Designing a minibinder against tRNA 2-thiouridine synthesizing protein B

How can a small protein cover exposed nonpolar side chains while accommodating the charged and polar groups beside them? That is the problem at this site on tRNA 2-thiouridine synthesizing protein B from Glaciecola, and the binder facing it has 81 residues. Every structure and outcome here reflects a computer model's picture of the interface, not an experiment.

Target sequence: MLIVFLGSEYQSIPSILPKVEIDKPHAVIIAQHGVYQLNNILQELDDRHDIVIHALKRDLQAAGLLANFAEHDRVNIIDFEEFVRLSTQHSPCITLQ

Starting binder: MSFEERRRIARERVKREMVEIIRKYHPDASEEDLNDLKYVEDAGEDLGRFGWYIEVRGLLVIAIAYFEDGEIVIEFNVFPQ

Predicted complex (target, then binder):
């Protein structure tokens, strides 16, 4: 399953992602205003190793947050091509405004 | 229908619908604005999914297409810059 989190409205990510085996994890993409909530999301998902967390580099840079997460071991910093790949590889896809 | 034929059909449908999405922001947009539409290779093929993106007129537009019950489904994400 894929969650695209845009950060305009808050919804609980754990409440919509059932636990799965870690060999086929869920993906979360943090984009747009969602980058400002990334620390809170990381805390909320701290015990969910069945979820892989991604954040768009462009949105982190625009927010001045790239350095904050560049070395974080739970955050995969991605470009637009990887965004598209994740969107094709995961189903269903839910966008949280 | 072959993978290549499905991709070709999906791409043409994506282009037509993407113009309409862009026209909501820029009413003078046309298919000429989509000359740089990029296909993302090595993604979703084993799931029968196709992905494109473009940066145009201050927008990033992502399209994901697949066939469900013989009908094409296209999902768009639009990111104003």
């Amino acid at each position: 399953m894929l969650i695209v989190f845009l950060g305009s409205e808050y919804q609980s990510i754990p409440s919509i992602l059932p636990k799965v085996e870690i060999d086929k994890p869920h993906a979360v993409i943090i984009a747009q205003h969602g980058v400002y909530q990334l620390n809170n999301i990381l805390q909320e998902l701290d015990d969910r190793h069945d979820i892989v967390i991604h954040a768009l580099k462009r949105d982190l840079q625009a927010a001045g947050l790239l350095a904050n997460f560049a070395e974080h071991d739970r955050v995969n910093i991605i470009d637009f091509e990887e965004f598209v790949r994740l969107s094709t590889q995961h189903s269903p896809c839910i966008t949280l405004q | 229908m072959s993978f290549e034929e499905r991709r070709r059909i999906a791409r043409e449908r994506v282009k037509r619908e993407m113009v309409e999405i862009i026209r909501k922001y820029h009413p003078d947009a046309s298919e000429e604005d989509l000359n740089d539409l990029k296909y993302v290779e090595d993604a979703g093929e084993d799931l029968g999914r196709f992905g494109w993106y473009i940066e145009v007129r201050g927008l990033l537009v992502i399209a994901i297409a697949y066939f469900e019950d013989g009908e094409i489904v296209i999902e768009f994400n639009v990111f104003p810059q």

At the start, binder strand residues Y53, E55, L60, I62 and I64 lie against a helical stretch of the target running from F80 to T88. Binder loop residues V40, A43, L47 and R49 meet target V84, R85, T88 and Q89, while binder F79 reaches target L6, Q32 and F83. Each candidate makes replacements in the working design, the best binder so far, and is compared with it.

Problem 1. What does G51Y, in the binder's first strand, do?

Solution. Predicted binding is greatly reduced, and the starting design stays. G51 only grazes target V84 and T88. With tyrosine there, the model cannot place the binder reliably, so there are no new contacts to interpret. Possibly the large ring finds no room where glycine fits.

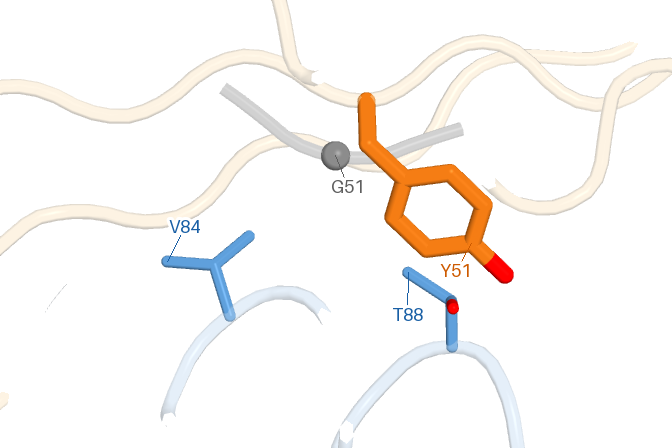
G51Y near target V84 and T88, with the old residue in gray, the new one in orange and the target's residues in blue. Throughout, dashed lines are the polar contacts of just the one model drawn; the discussion ignores those that don't recur across predictions.

Problem 2. How do the first-strand replacements Y53I and E55L fare?

Solution. The candidate is expected to be a weaker binder and is dropped. Y53 rests against target F80, E81 and V84, whereas I53 reaches only F80. E55 also touches target F80, but L55 has no lasting partner. Thinner coverage of the helix is a likely cause, though either replacement could be responsible.

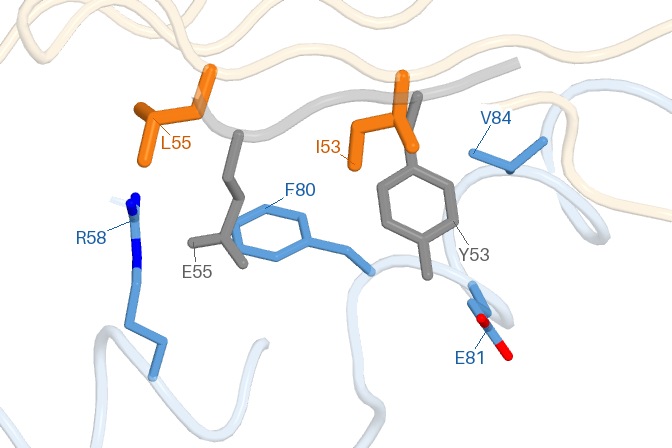
Y53I and E55L with target R58, F80, E81 and V84.

Problem 3. What follows from W52I in the first strand and L60Y in the second?

Solution. Predicted binding is essentially unchanged, so neither is kept. Position 52 just brushes target V84 with either side chain. Y60 retains leucine's contact with target F80 and adds target R58, and binder I62 now meets F80 too. Extra contacts need not bring a gain.

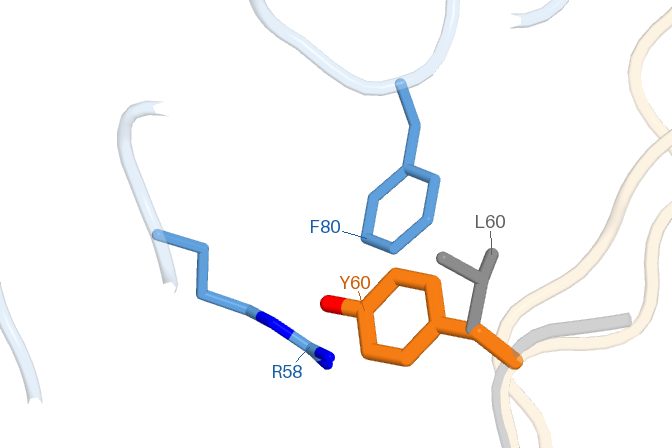
L60Y beside target R58 and F80.

Problem 4. What is the effect of I64V in the second strand with N77Q in the third?

Solution. Computed binding goes up, and this becomes the working design. V64 sits against target S87 and T88 as isoleucine does. N77 hardly reaches target T95, while the longer Q77 hydrogen-bonds to target S87. The backbone of binder A43 gains a hydrogen bond to target Q89, and binder F79 trades target Q32 for V4. The new bonds may help, but neither replacement is tested alone.

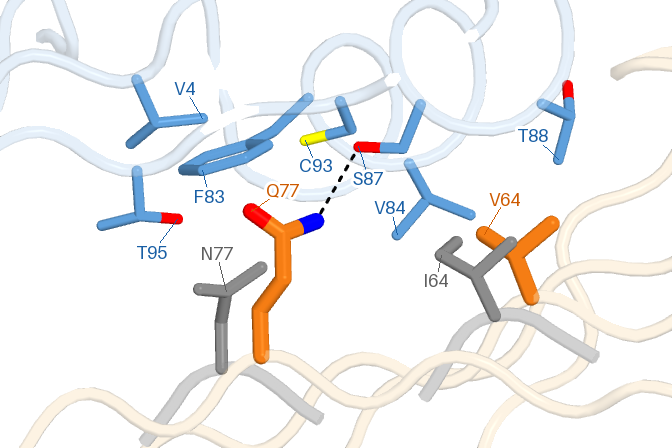
I64V and N77Q with target residues including S87, T88 and T95.

Problem 5. How does F79L, in the third strand, compare?

Solution. It comes out ahead in the prediction and is carried forward. F79 contacts target V4, L6 and F83; L79 contacts target L6, Q32 and F83. Binder L47 also leaves target Q89. A smaller side chain plausibly settles into this partly polar spot more easily than a rigid ring.

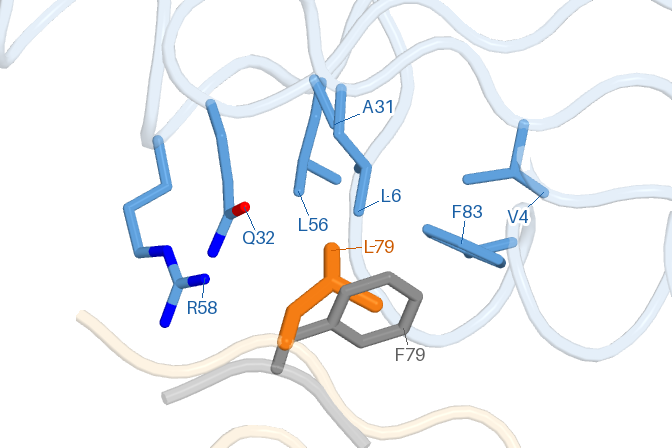
F79L among target residues including V4, L6, Q32 and F83.

Problem 6. What happens with the loop replacement R49N?

Solution. Computed binding holds about level, and R49 stays. Both residues lean on target T88 and hydrogen-bond to its backbone, suggesting that the positive charge is dispensable. Elsewhere, hydrogen bonds to target S87 and Q89 give way to others with target R58 and T95.

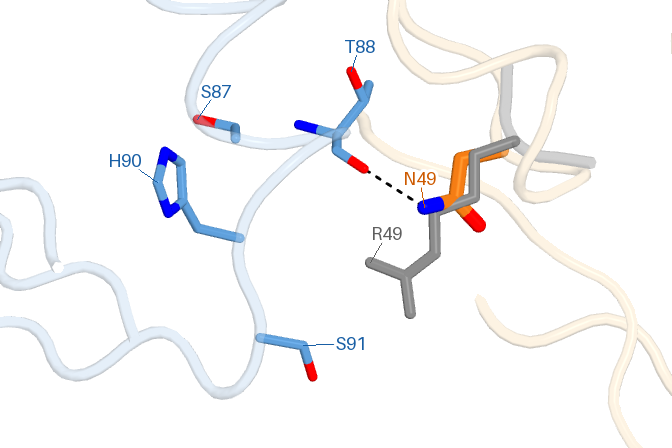
R49N with target S87, T88, H90 and S91.

Problem 7. What do the strand replacements E55D and V64W do together?

Solution. Predicted binding is weaker, so both are discarded. In the working design, E55 forms a salt bridge with target R58 and touches target F80. Aspartate has the same charge but holds neither contact, probably because it is shorter. W64 keeps target S87 and T88 and adds C93, yet the backbones of binder A43 and G44 lose their hydrogen bonds to target Q89 and T88. Lost reach, added bulk or both may be the cause.

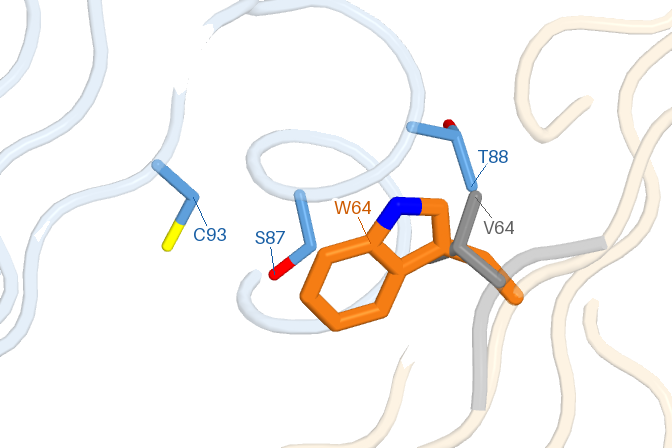
V64W with target S87, T88 and C93.

Problem 8. How does Y53R fare on its own?

Solution. This candidate is expected to be a much weaker binder, and Y53 remains. Arginine touches the same target residues, F80, E81 and V84, but a flexible, charged chain is probably a poor substitute for an aromatic ring on this largely nonpolar patch. Binder A43 and G44 also lose contacts with target R85, T88 and Q89.

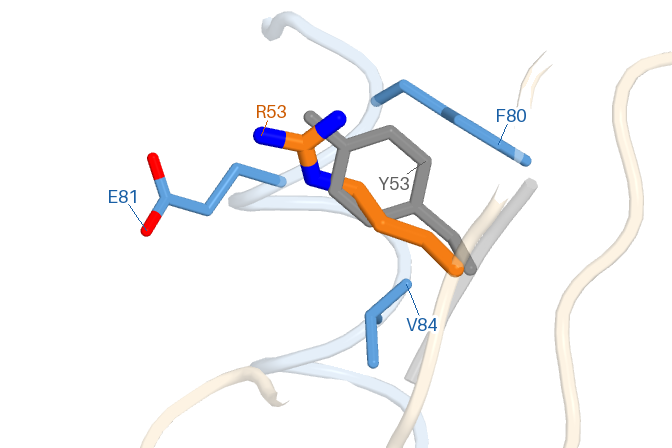
Y53R against target F80, E81 and V84.

Problem 9. What comes of R13Q in the first helix and E45K in a loop?

Solution. Predicted binding is improved, and both join the working design. Neither position touches the target consistently, before or after. Elsewhere, the backbones of binder G58 and L79 gain hydrogen bonds to target R58, binder Q77 switches from target S87 to T95, and binder A43 loses its bond to target Q89. Direct contacts do not explain the gain.

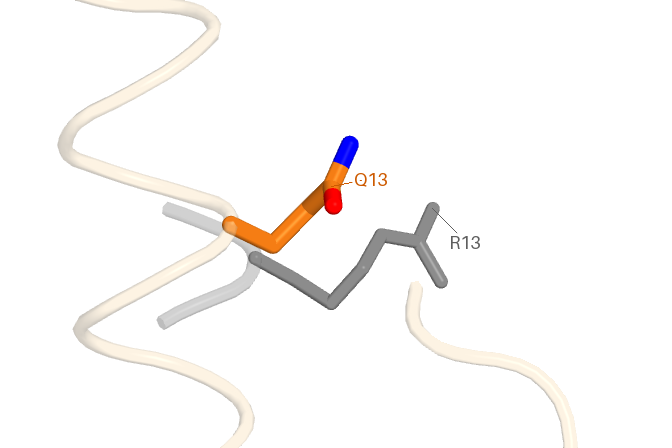
R13Q, with no target residue close enough to be drawn.

Problem 10. What is the result of A43D in a loop with L79M in the third strand?

Solution. Computed binding goes down, and the pair is set aside. D43 keeps alanine's contact with target R85 and adds a hydrogen bond to target Q89. M79, like leucine, meets target L6, Q32 and F83, but loses the backbone bond to target R58. Binder G44 and G58 lose their backbone bonds to the target too. These losses may outweigh the additions, though they cannot be assigned to one replacement.

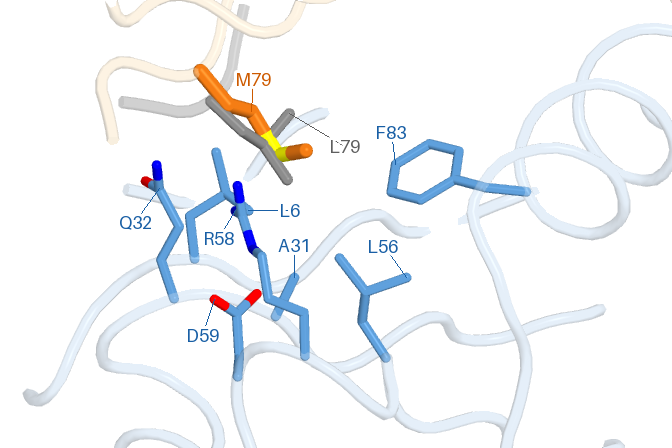
L79M with target residues including L6, Q32, R58 and F83.

Problem 11. How does the loop replacement R49A combine with Y53I?

Solution. The candidate falls far behind in the prediction and is not kept. Unlike arginine, A49 scarcely reaches target T88. I53 holds target F80 and V84 but loses E81, and the backbone bonds from binder G58 and L79 to target R58 disappear. This fits a preference for tyrosine at 53, although trimming R49 may contribute.

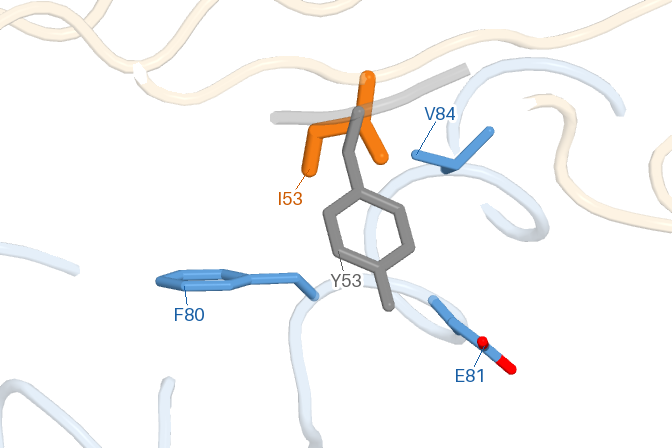
Y53I with target F80, E81 and V84.

Problem 12. What about E41Q in a loop and V64N in the second strand?

Solution. Predicted binding is reduced, leaving the working design as it is. Position 41 only skims target R85 either way. N64 keeps valine's contact with target T88 but not S87, and binder L79 loses its backbone bond to target R58. V64N is the likelier cause, since asparagine is polar and less suited to a strand, but it is not isolated here.

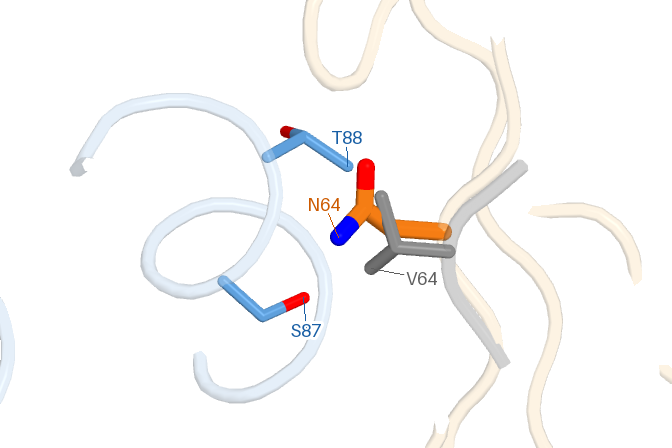
V64N beside target S87 and T88.

Problem 13. What do the strand replacements L60Y and L79K produce?

Solution. Computed binding drops sharply, and neither is retained. Y60 keeps target F80 and adds packing and a hydrogen bond with target R58. K79 forms a salt bridge with target D59, but gives up leucine's contacts with target L6, Q32 and F83 and the backbone bond to R58. Since L60Y appears in the neutral candidate 3, suspicion falls on lysine, whose charge would be costly to bury.

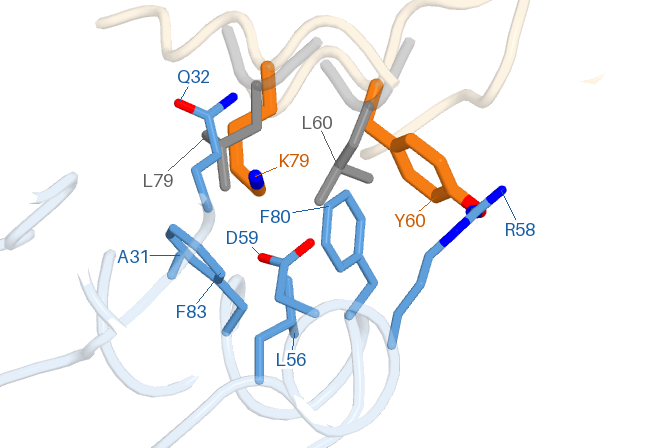
L79K and L60Y with target residues including R58, D59, F80 and F83.

Problem 14. What happens when V64I and Q77N restore two starting residues?

Solution. Predicted binding is about the same, so V64 and Q77 stay. Either side chain at 64 lies against target S87 and T88, and either amide at 77 hydrogen-bonds to target T95. The advantage seen in candidate 4 apparently depends on the rest of the design.

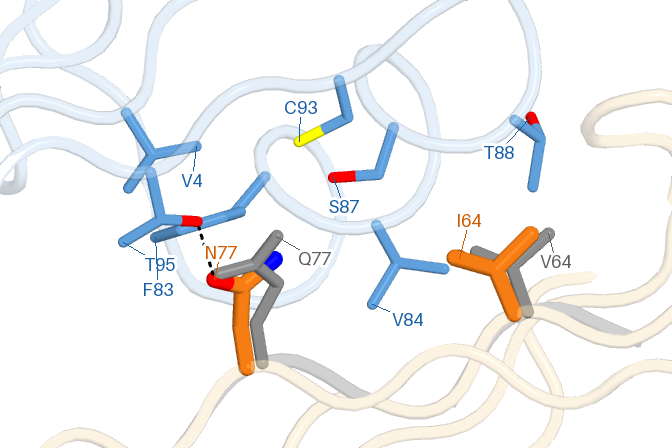
V64I and Q77N with target residues including S87, T88 and T95.

Problem 15. How do F50M in the first strand and L79T in the third fare?

Solution. The candidate is expected to be a stronger binder and becomes the working design. Position 50 has only marginal contact with target T88 either way. T79 gives up leucine's packing against target L6, Q32 and F83 but keeps the backbone bond to target R58. Binder R49 gains a hydrogen bond to the backbone of target T88, binder L60 reaches target F83, and binder Q77 exchanges its bond to target T95 for contact with V4. Threonine suits strands and may let the sheet settle differently, though F50M could share the credit.

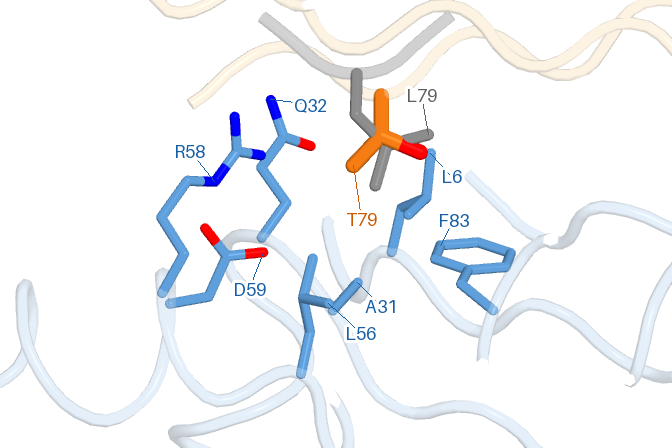
L79T with target residues including L6, Q32, R58 and F83.

Problem 16. What is the effect of the loop replacements V40R and A43H?

Solution. Predicted binding is much weaker, and both are rejected. V40 touches target E81 and V84, whereas R40 keeps only V84. A43 rests on target R85, while H43 meets Q89 instead. Backbone bonds from binder G44 to target T88 and from binder P80 to target R58 are lost. One or both larger side chains may push the binder out of position.

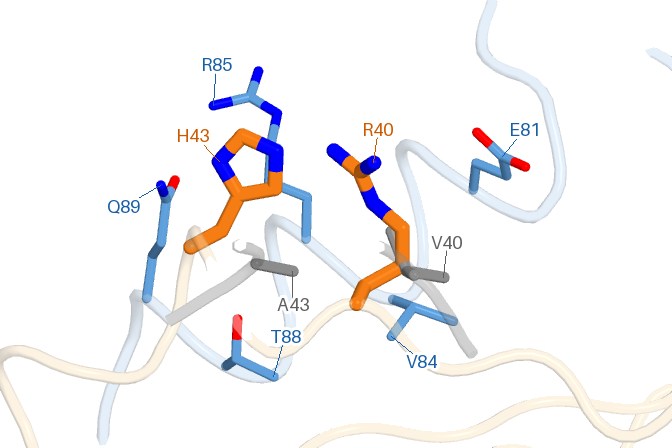
V40R and A43H with target E81, V84, R85, T88 and Q89.

The best design overall is candidate 15, whose predicted binding is far stronger than the starting binder's and whose interface is modelled with confidence. It carries R13Q, E45K, F50M, I64V, N77Q and F79T.

Final binder: MSFEERRRIAREQVKREMVEIIRKYHPDASEEDLNDLKYVEDAGKDLGRMGWYIEVRGLLVIAVAYFEDGEIVIEFQVTPQ

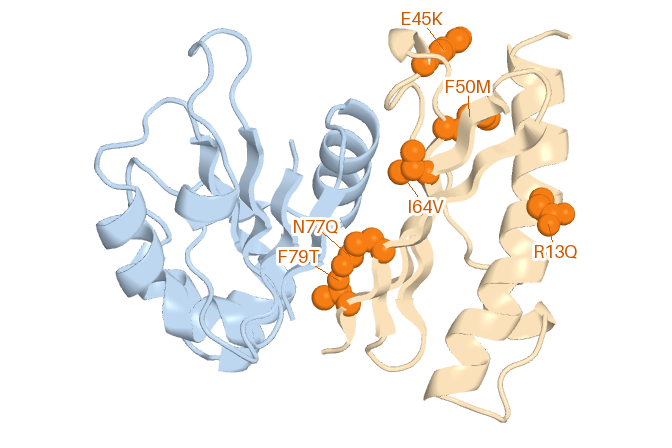
The whole final complex, with the target in pale blue, the binder in pale orange and the side chains that differ from the start as orange spheres.

The predictions favor a binder that covers target F80, F83 and V84 with aromatic and aliphatic side chains, here Y53, L60 and I62. Every candidate that replaces Y53 falls behind. Against target S87 and T88, valine or isoleucine serves at binder position 64, while pairs containing tryptophan or asparagine there do worse. Small residues appear preferable at binder positions 40, 43 and 51.

Around this center, the predictions favor polar links to target R58 and T88. Binder E55 has the length to form a salt bridge with target R58, which also bonds to the backbones of binder G58, T79 and P80. Binder G44 and R49 bond to target T88, and asparagine can stand in at 49. At binder position 79, leucine is favored over phenylalanine, and threonine does better still in company with F50M, suggesting a compact, uncharged residue.

The clearest things to avoid are tyrosine at binder position 51 and arginine at 53. Paired replacements also argue against lysine at 79, a shortened or nonpolar side chain at 55, and bulk at 40 and 43.